Designing a Minibinder for the Sigma Factor SigS

The target was the RNA polymerase sigma factor SigS from Cytophagales, possibly a single domain of the protein. The binding site lay on helices and combined an aromatic patch with charged and polar side chains. All structures and binding effects described here were computed rather than measured, and they may be mistaken.

Target sequence: MSVSKNKGKGLSDEECWQRCCQGDEKAFFYIHERYRVQLFGIAYAMTKKEDVAQDILQEVFVKIHQKSKENYQVQSIKGLLIDMTKKLSLNAISKAKREQEVFAEYKQGQKNVAVNDGAYNIKKKEFFGRLKKVLSPTQLRILNQKQLGYSQKEMAEKNNSKVTTVKTHLRDAKKNIKDIKKEIF

Starting binder, 93 residues: GAEELYRAALRVAPYSPNLAKLVMKLAMVLMDGPGRPPRLFVGGREVTPEEFRREFERQVERLEKKYAGDPEAQKAIENVKREFEKAMREVEA

Co-folded model of the target and the binder:
Amino acid sequence: MSVSKNKGKGLSDEECWQRCCQGDEKAFFYIHERYRVQLFGIAYAMTKKEDVAQDILQEVFVKIHQKSKENYQVQSIKGLLIDMTKKLSLNAISKAKREQEVFAEYKQGQKNVAVNDGAYNIKKKEFFGRLKKVLSPTQLRILNQKQLGYSQKEMAEKNNSKVTTVKTHLRDAKKNIKDIKKEIF
Amino acid sequence: GAEELYRAALRVAPYSPNLAKLVMKLAMVLMDGPGRPPRLFVGGREVTPEEFRREFERQVERLEKKYAGDPEAQKAIENVKREFEKAMREVEA
């Protein structure tokens, strides 16, 4: 018999939320404990990734905590939590899709550099699979811009950054590409 | 316990939402109870308790520097450090 499961059972959602708006951090814990399993289940069903679902759950409670400080009026705290979880889950799916599209653009640009059959294509697939794990979205965006012929100064302007920042990203990305090429080819 | 750790996470959230989320992950492990091995994640990758501690310490160090001279921030950081250590001892036992 642990302590946490029995706390807050006598409080309605409305009472918990009013106490949250009054700065009662214990009331937030009651709401979190009450709904965490259900919200995780929703996020996991949508995103299919445990780590993403956990991040979404925690983001929901950070955001709802901010709303309590604003004394945000709610008709149903359960409904708000579910709606926020679904919205954040959809955003995570869209972000993952966009990141896959940016990487696919990079791969397509590399396709025109070499024409090979058979064994080379197997190594090429492994190469891109490993690159996807190590290159950041920012690095991929900069690499795509370079492939389109933009100067480093132009890339800095497009990314709202300094030229030195662009140079650092290119250097780090080039090193990763070189290292993975050495290991595979 | 889990409640105190969660409250500590809420207190640091204004200064670092990322640290708050990391600490809330640990609170969830405590809420799941001793019936299963604890699983800890950083950036979507499962990590050891030692790696989790190092990530926590790294984020706290950056926060202590950023908010040096802010007594309310330092109070929240001290509280979360204390509750984090208690929780990690429980996970590692």

Binder helix 1 faced the target's Glu25, Phe28, Phe29 and His32, helix 2 lay along target residues including Arg36, Gln58 and Val62, and a loop reached the target's Glu50. Each candidate carried mutations in the binder and was compared with the parent, the best design up to that point.

1. Tyr6Gln + Met31Ser + Asp32Gln was predicted to reduce affinity. In the parent, Tyr6 of helix 1 lay against target Phe28, Phe29 and His32. On helix 2, Met31 touched target Phe29, His32 and Arg36, and Asp32 formed a salt bridge with that arginine. The candidate could not be placed reliably, perhaps because it gave up both nonpolar surface and a charge pair.

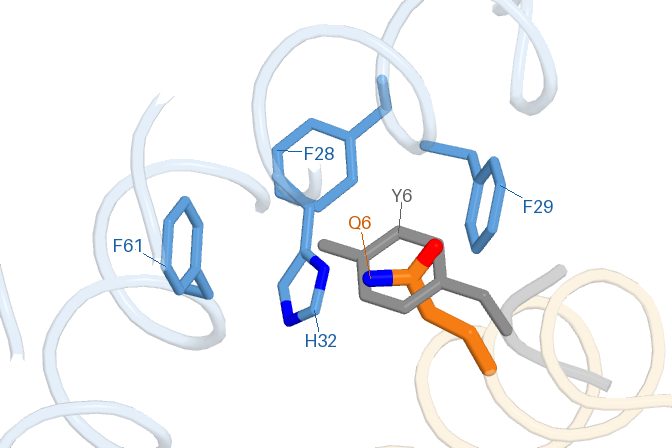
Tyr6Gln beside target Phe28, Phe29, His32 and Phe61, with the old side chain gray, the new one orange and target residues blue. Each close-up shows one of several predicted models, with close polar atoms joined by dashes; the text counts only contacts that most of the models share.

2. The computed verdict on Tyr6Trp was improved binding. Tryptophan kept the tyrosine's contacts, reached target Phe61 and formed a hydrogen bond with target His32. Its larger ring system probably filled the aromatic patch more completely. This candidate became the parent.

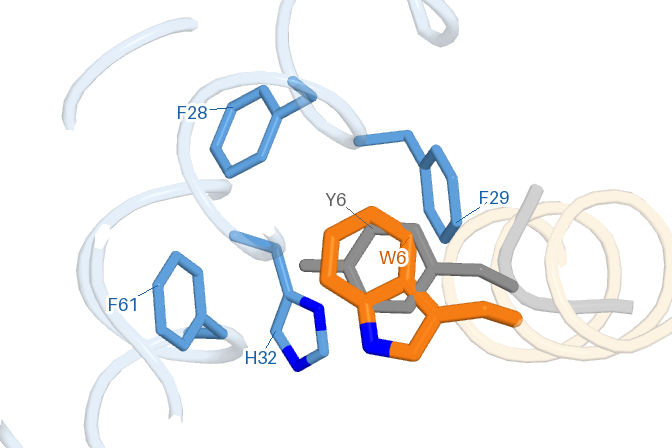
Tyr6Trp with target Phe28, Phe29, His32 and Phe61.

3. Modelled engagement of the target intensified with Met28Asn + Pro34Lys + Gly44Glu. On helix 2, Met28 had rested against target Arg36 and Leu57, whereas Asn28 made hydrogen bonds to target His32 and Arg36. The two loop mutations added no firm contact. Binder Lys21 gained a salt bridge to target Asp55 as binder Lys25 lost one. The asparagine's polar bonds were a plausible, untested explanation, and all three mutations were kept.

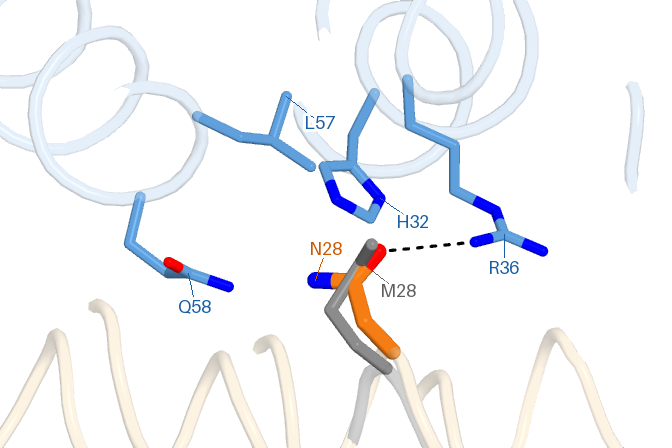
Met28Asn with target His32, Arg36, Leu57 and Gln58.

4. Phe41Tyr looked about neutral in the prediction. This loop phenylalanine had touched target Glu50 and Asp51, while tyrosine touched only Asp51, and its hydroxyl found no partner on the target. The parent stayed.

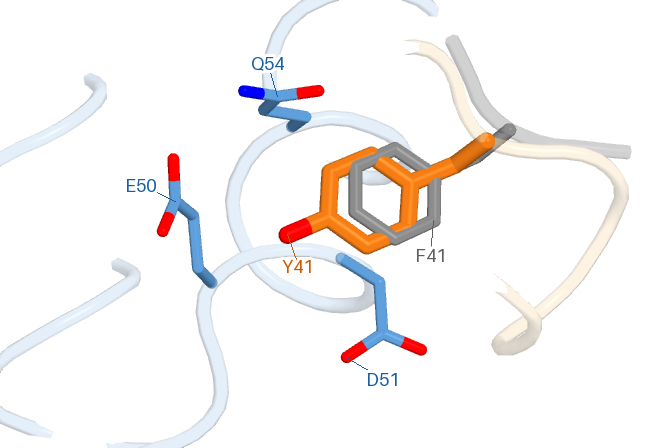
Phe41Tyr with target Glu50, Asp51 and Gln54.

5. According to the model, Gly43Leu probably lowered affinity. The loop glycine had only grazed target Asp51. Leucine instead met target Arg141 and Gln145, outside the main site, and binder Lys25 regained its bridge to target Asp55. These added contacts did not explain the decline, and the mutation was dropped.

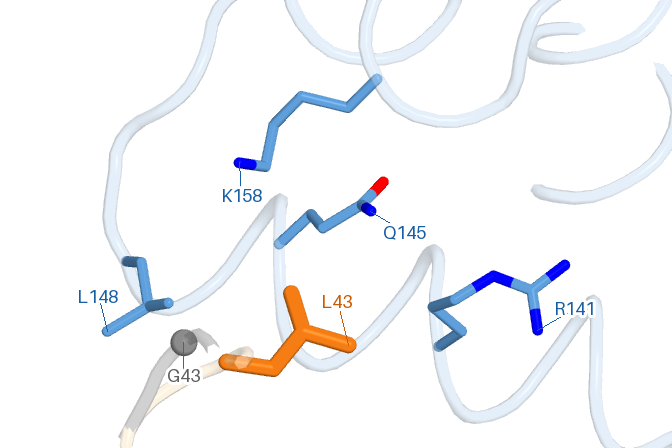
Gly43Leu with target Arg141, Gln145, Leu148 and Lys158, the old binder laid onto the new pose.

6. Pro14Leu + Lys21Gly + Lys25Asn was expected to lower affinity sharply. Pro14 of helix 1 had scarcely reached target Lys69. On helix 2, Lys21 had paired with target Asp55 and Glu59, and Lys25 had leaned on target Gln58. No dependable binding mode emerged. Lost charge pairing and a helix-weakening glycine were both possible causes.

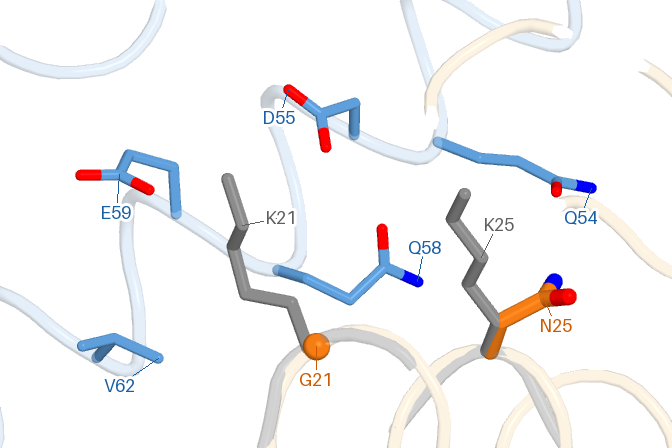
Lys21Gly + Lys25Asn with target Asp55, Gln58, Glu59 and Val62, the variant laid onto the earlier design's pose.

7. Trp6Phe + Lys21Ser + Ile77Leu was predicted to be strongly affinity-reducing. Phe6 stayed on the aromatic patch but fell short of target Phe61. Ser21, short and uncharged, lost both salt bridges, although binder Lys25 picked up target Asp55. Position 77, on helix 4, made no lasting target contact, so the other two mutations were the likelier causes.

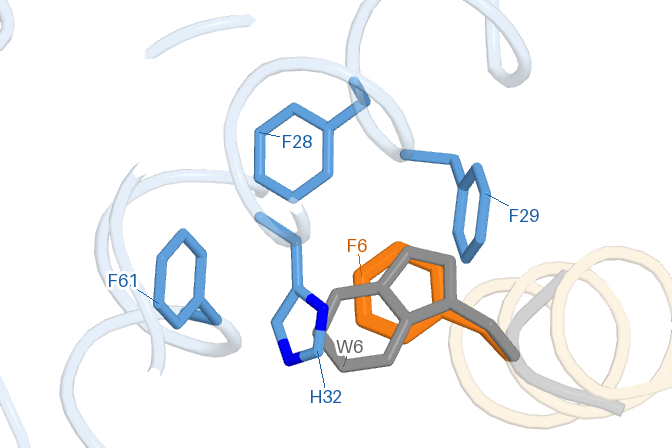
Trp6Phe with target Phe28, Phe29, His32 and Phe61.

8. For Lys25Leu + Phe41Tyr + Gln59Arg, the predicted verdict was improved binding. Position 25 moved its contact from target Gln58 to Gln54, and Tyr41 now donated a hydrogen bond to target Glu50. Arg59, on binder helix 3, had no steady target partner. Binder Lys21 gained target Val62, while binder Asn28 lost its bond to target Arg36. Since Phe41Tyr alone had been neutral, the gain apparently needed at least one of its companions. All three passed into the new parent.

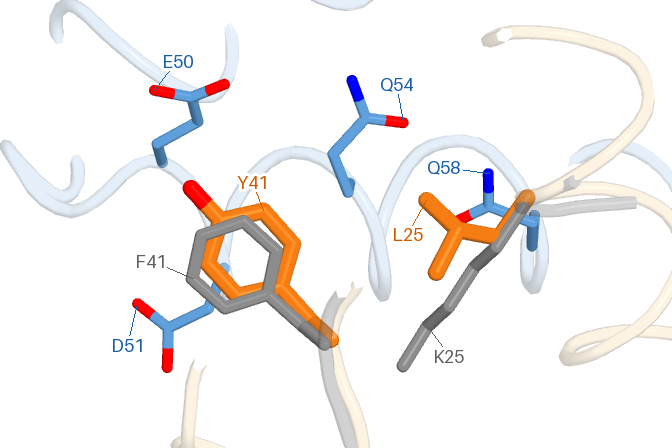
Phe41Tyr + Lys25Leu with target Glu50, Asp51, Gln54 and Gln58.

9. Computed engagement of the target waned greatly with Trp6Gly. Removing the side chain abolished this position's contacts with target Phe29, His32 and Phe61. Nearby, binder Arg7 lost its salt bridge to target Glu25 and approached the like-charged target Lys26. This single mutation suggested that the tryptophan both filled the patch and held helix 1 in position.

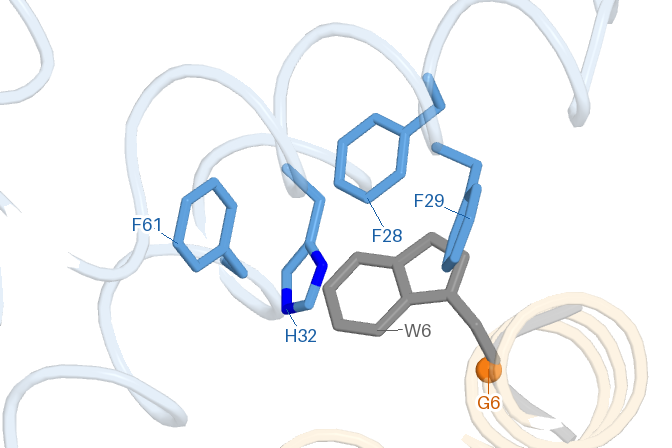
Trp6Gly with target Phe28, Phe29, His32 and Phe61.

10. Ala2Ser + Arg39Lys + Gln74Met looked like an improvement in the prediction. In the loop, Lys39 preserved the arginine's salt bridge to target Glu50 but not its packing. Ser2 on helix 1 lost a faint contact with target Phe29, and position 74 on helix 4 still had no steady partner. Elsewhere, binder Trp6 regained target Phe28 and its hydrogen bond to target His32, and binder Pro14 met target His65. Any benefit may therefore have been indirect. The three mutations were carried forward.

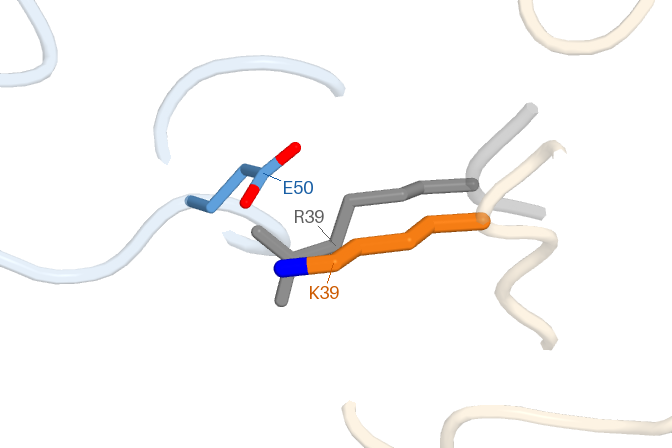
Arg39Lys with target Glu50.

11. By the model's account, Lys21Asn + Met31Arg + Asp32Gly probably lowered affinity steeply. These helix 2 mutations removed the charges that had paired with target Asp55, Glu59 and Arg36, and put a positive charge where methionine had touched that arginine. The model found no convincing placement, so the individual effects could not be separated.

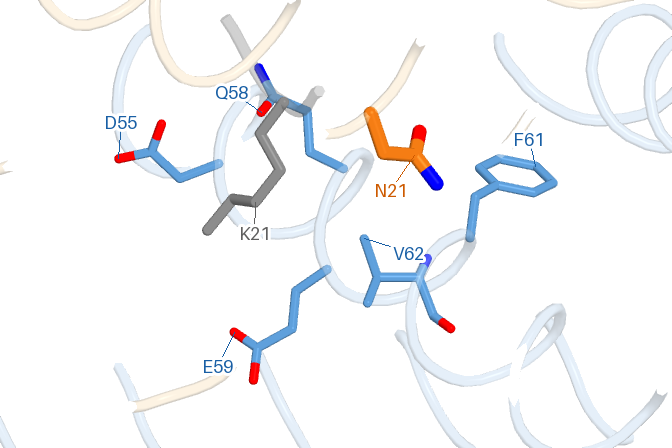
Lys21Asn with target Asp55, Gln58, Glu59 and Val62.

12. Arg11His + Met31Lys + Lys39Asn was expected to cause a large loss of affinity. On helix 1, His11 made a hydrogen bond to target Glu25 in place of a salt bridge, and Asn39 hardly reached target Glu50. Lys31 paired with target Glu33 but abandoned the methionine's contacts with target Phe29, His32 and Arg36. The new charge pair apparently could not offset these losses.

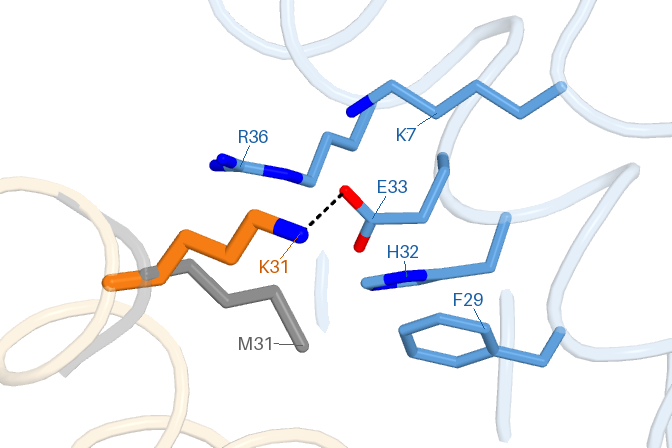
Met31Lys with target Phe29, His32, Glu33 and Arg36.

13. Glu3Gln + Ala13His + Met24Gln was classed by prediction as strongly affinity-reducing. On helix 1, Glu3 had paired with target Lys26, and Ala13 had brushed target His65. Met24 of helix 2 had covered target Gln58 and Val62. The candidate had no well-defined position on the target, possibly reflecting the lost charge, crowding by histidine or a more polar residue 24.

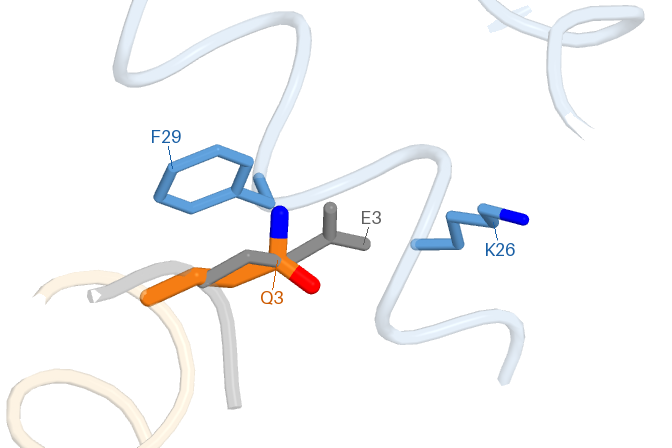
Glu3Gln with target Lys26 and Phe29.

14. The modelled verdict on Glu3Val + Leu10Tyr + Met24Glu was much weaker binding. Leu10 of helix 1 had nestled among target Glu25, Phe28 and His65, where tyrosine may have been too bulky. Valine could not pair with target Lys26, and glutamate brought charge to a contact with the nonpolar target Val62. These remained conjectures, since the complex could not be modelled with confidence.

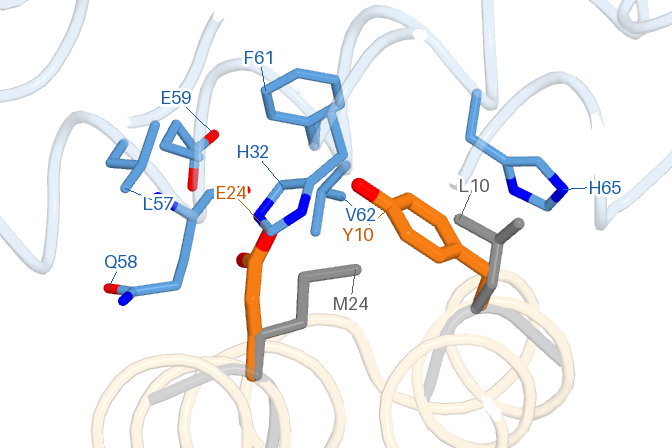
Leu10Tyr + Met24Glu with target Gln58, Phe61, Val62 and His65, the variant laid onto the earlier design's pose.

15. Predicted engagement fell markedly with Glu3Arg + Trp6Met + Met24Ile. Arg3 placed a positive charge beside target Lys26, where there had been a salt bridge. Met6 kept target Phe29 and His32 but lost Phe28, Phe61 and the hydrogen bond. The shorter, branched Ile24 no longer reached target Val62. Each change could have contributed.

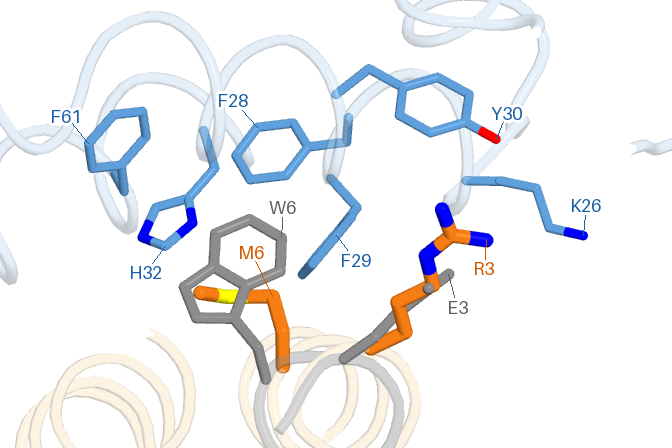
Trp6Met + Glu3Arg with target Lys26, Phe28, Phe29, His32 and Phe61.

16. Arg11Thr + Pro14Gln + Lys21Ala looked like a large step backward in the computation. It removed the basic side chains that had paired with target Glu25, Asp55 and Glu59, along with the proline against target His65. No trustworthy arrangement was found, consistent with a need for charge pairing on both helices.

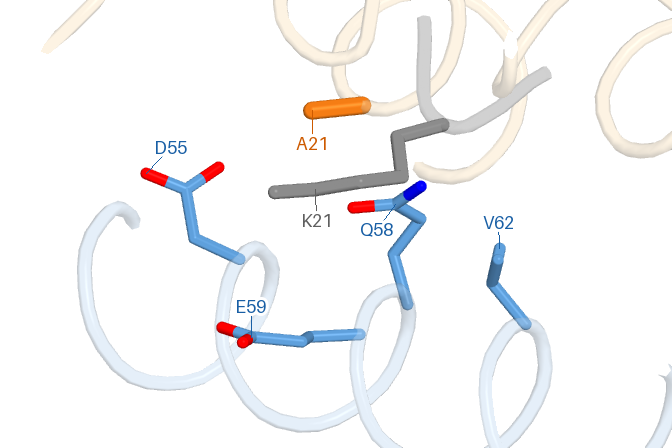
Lys21Ala with target Asp55, Gln58, Glu59 and Val62.

17. In the model, Glu3Tyr + Pro17Val + Asn28Asp probably lowered affinity greatly. Tyr3 touched target Lys26 and Phe29 but formed no salt bridge. On helix 2, Val17 settled against target Val62, and Asp28 added a hydrogen bond to target Gln58 while keeping the one to His32. However, binder Trp6 lost its hydrogen bond, and binder Arg7 its bridge to target Glu25. The disturbance of helix 1 may have outweighed the gains.

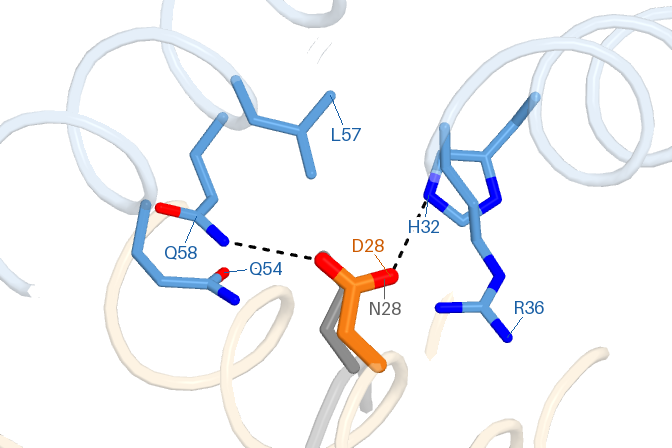
Asn28Asp with target His32, Arg36, Gln54 and Gln58.

Candidate 10 was the best design overall, predicted to bind far better than the start and with a confidently modelled interface. It carried Ala2Ser + Tyr6Trp + Lys25Leu + Met28Asn + Pro34Lys + Arg39Lys + Phe41Tyr + Gly44Glu + Gln59Arg + Gln74Met.

Final binder: GSEELWRAALRVAPYSPNLAKLVMLLANVLMDGKGRPPKLYVGEREVTPEEFRREFERRVERLEKKYAGDPEAMKAIENVKREFEKAMREVEA

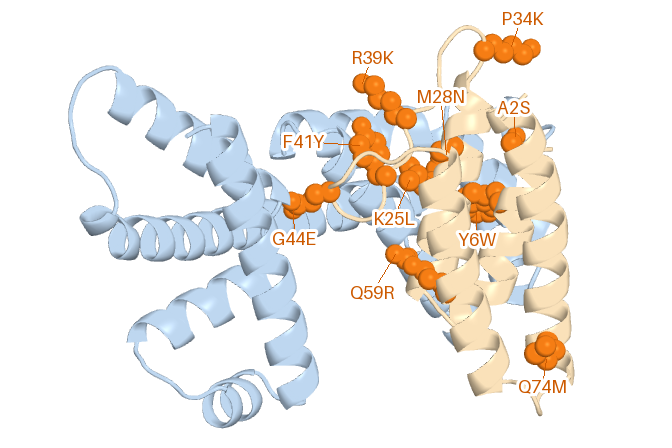
The final complex, with the target pale blue, the binder pale orange and side chains that differ from the start as orange spheres.

The predictions most clearly favored tryptophan at binder position 6, spanning target Phe28, Phe29, His32 and Phe61. Around it, they favored complementary charges: binder Glu3 opposite target Lys26, Arg7 and Arg11 opposite target Glu25, Lys21 between target Asp55 and Glu59, Asp32 opposite target Arg36, and a basic residue 39 opposite target Glu50. Nonpolar binder residues Leu10, Met24 and Met31 supplied packing, while Leu25, Asn28 and Tyr41 suited target Gln54, His32 and Glu50, respectively. Apart from the tryptophan, these preferences rested on combined mutations or modelled contacts alone.

The predictions disfavored a smaller residue at binder position 6 and leucine at loop position 43. Every candidate that replaced binder Glu3, Arg11, Lys21, Met24 or Met31 also fared worse, always alongside other mutations. The favored course was to fill the aromatic patch without giving up the packing and charge pairs around it.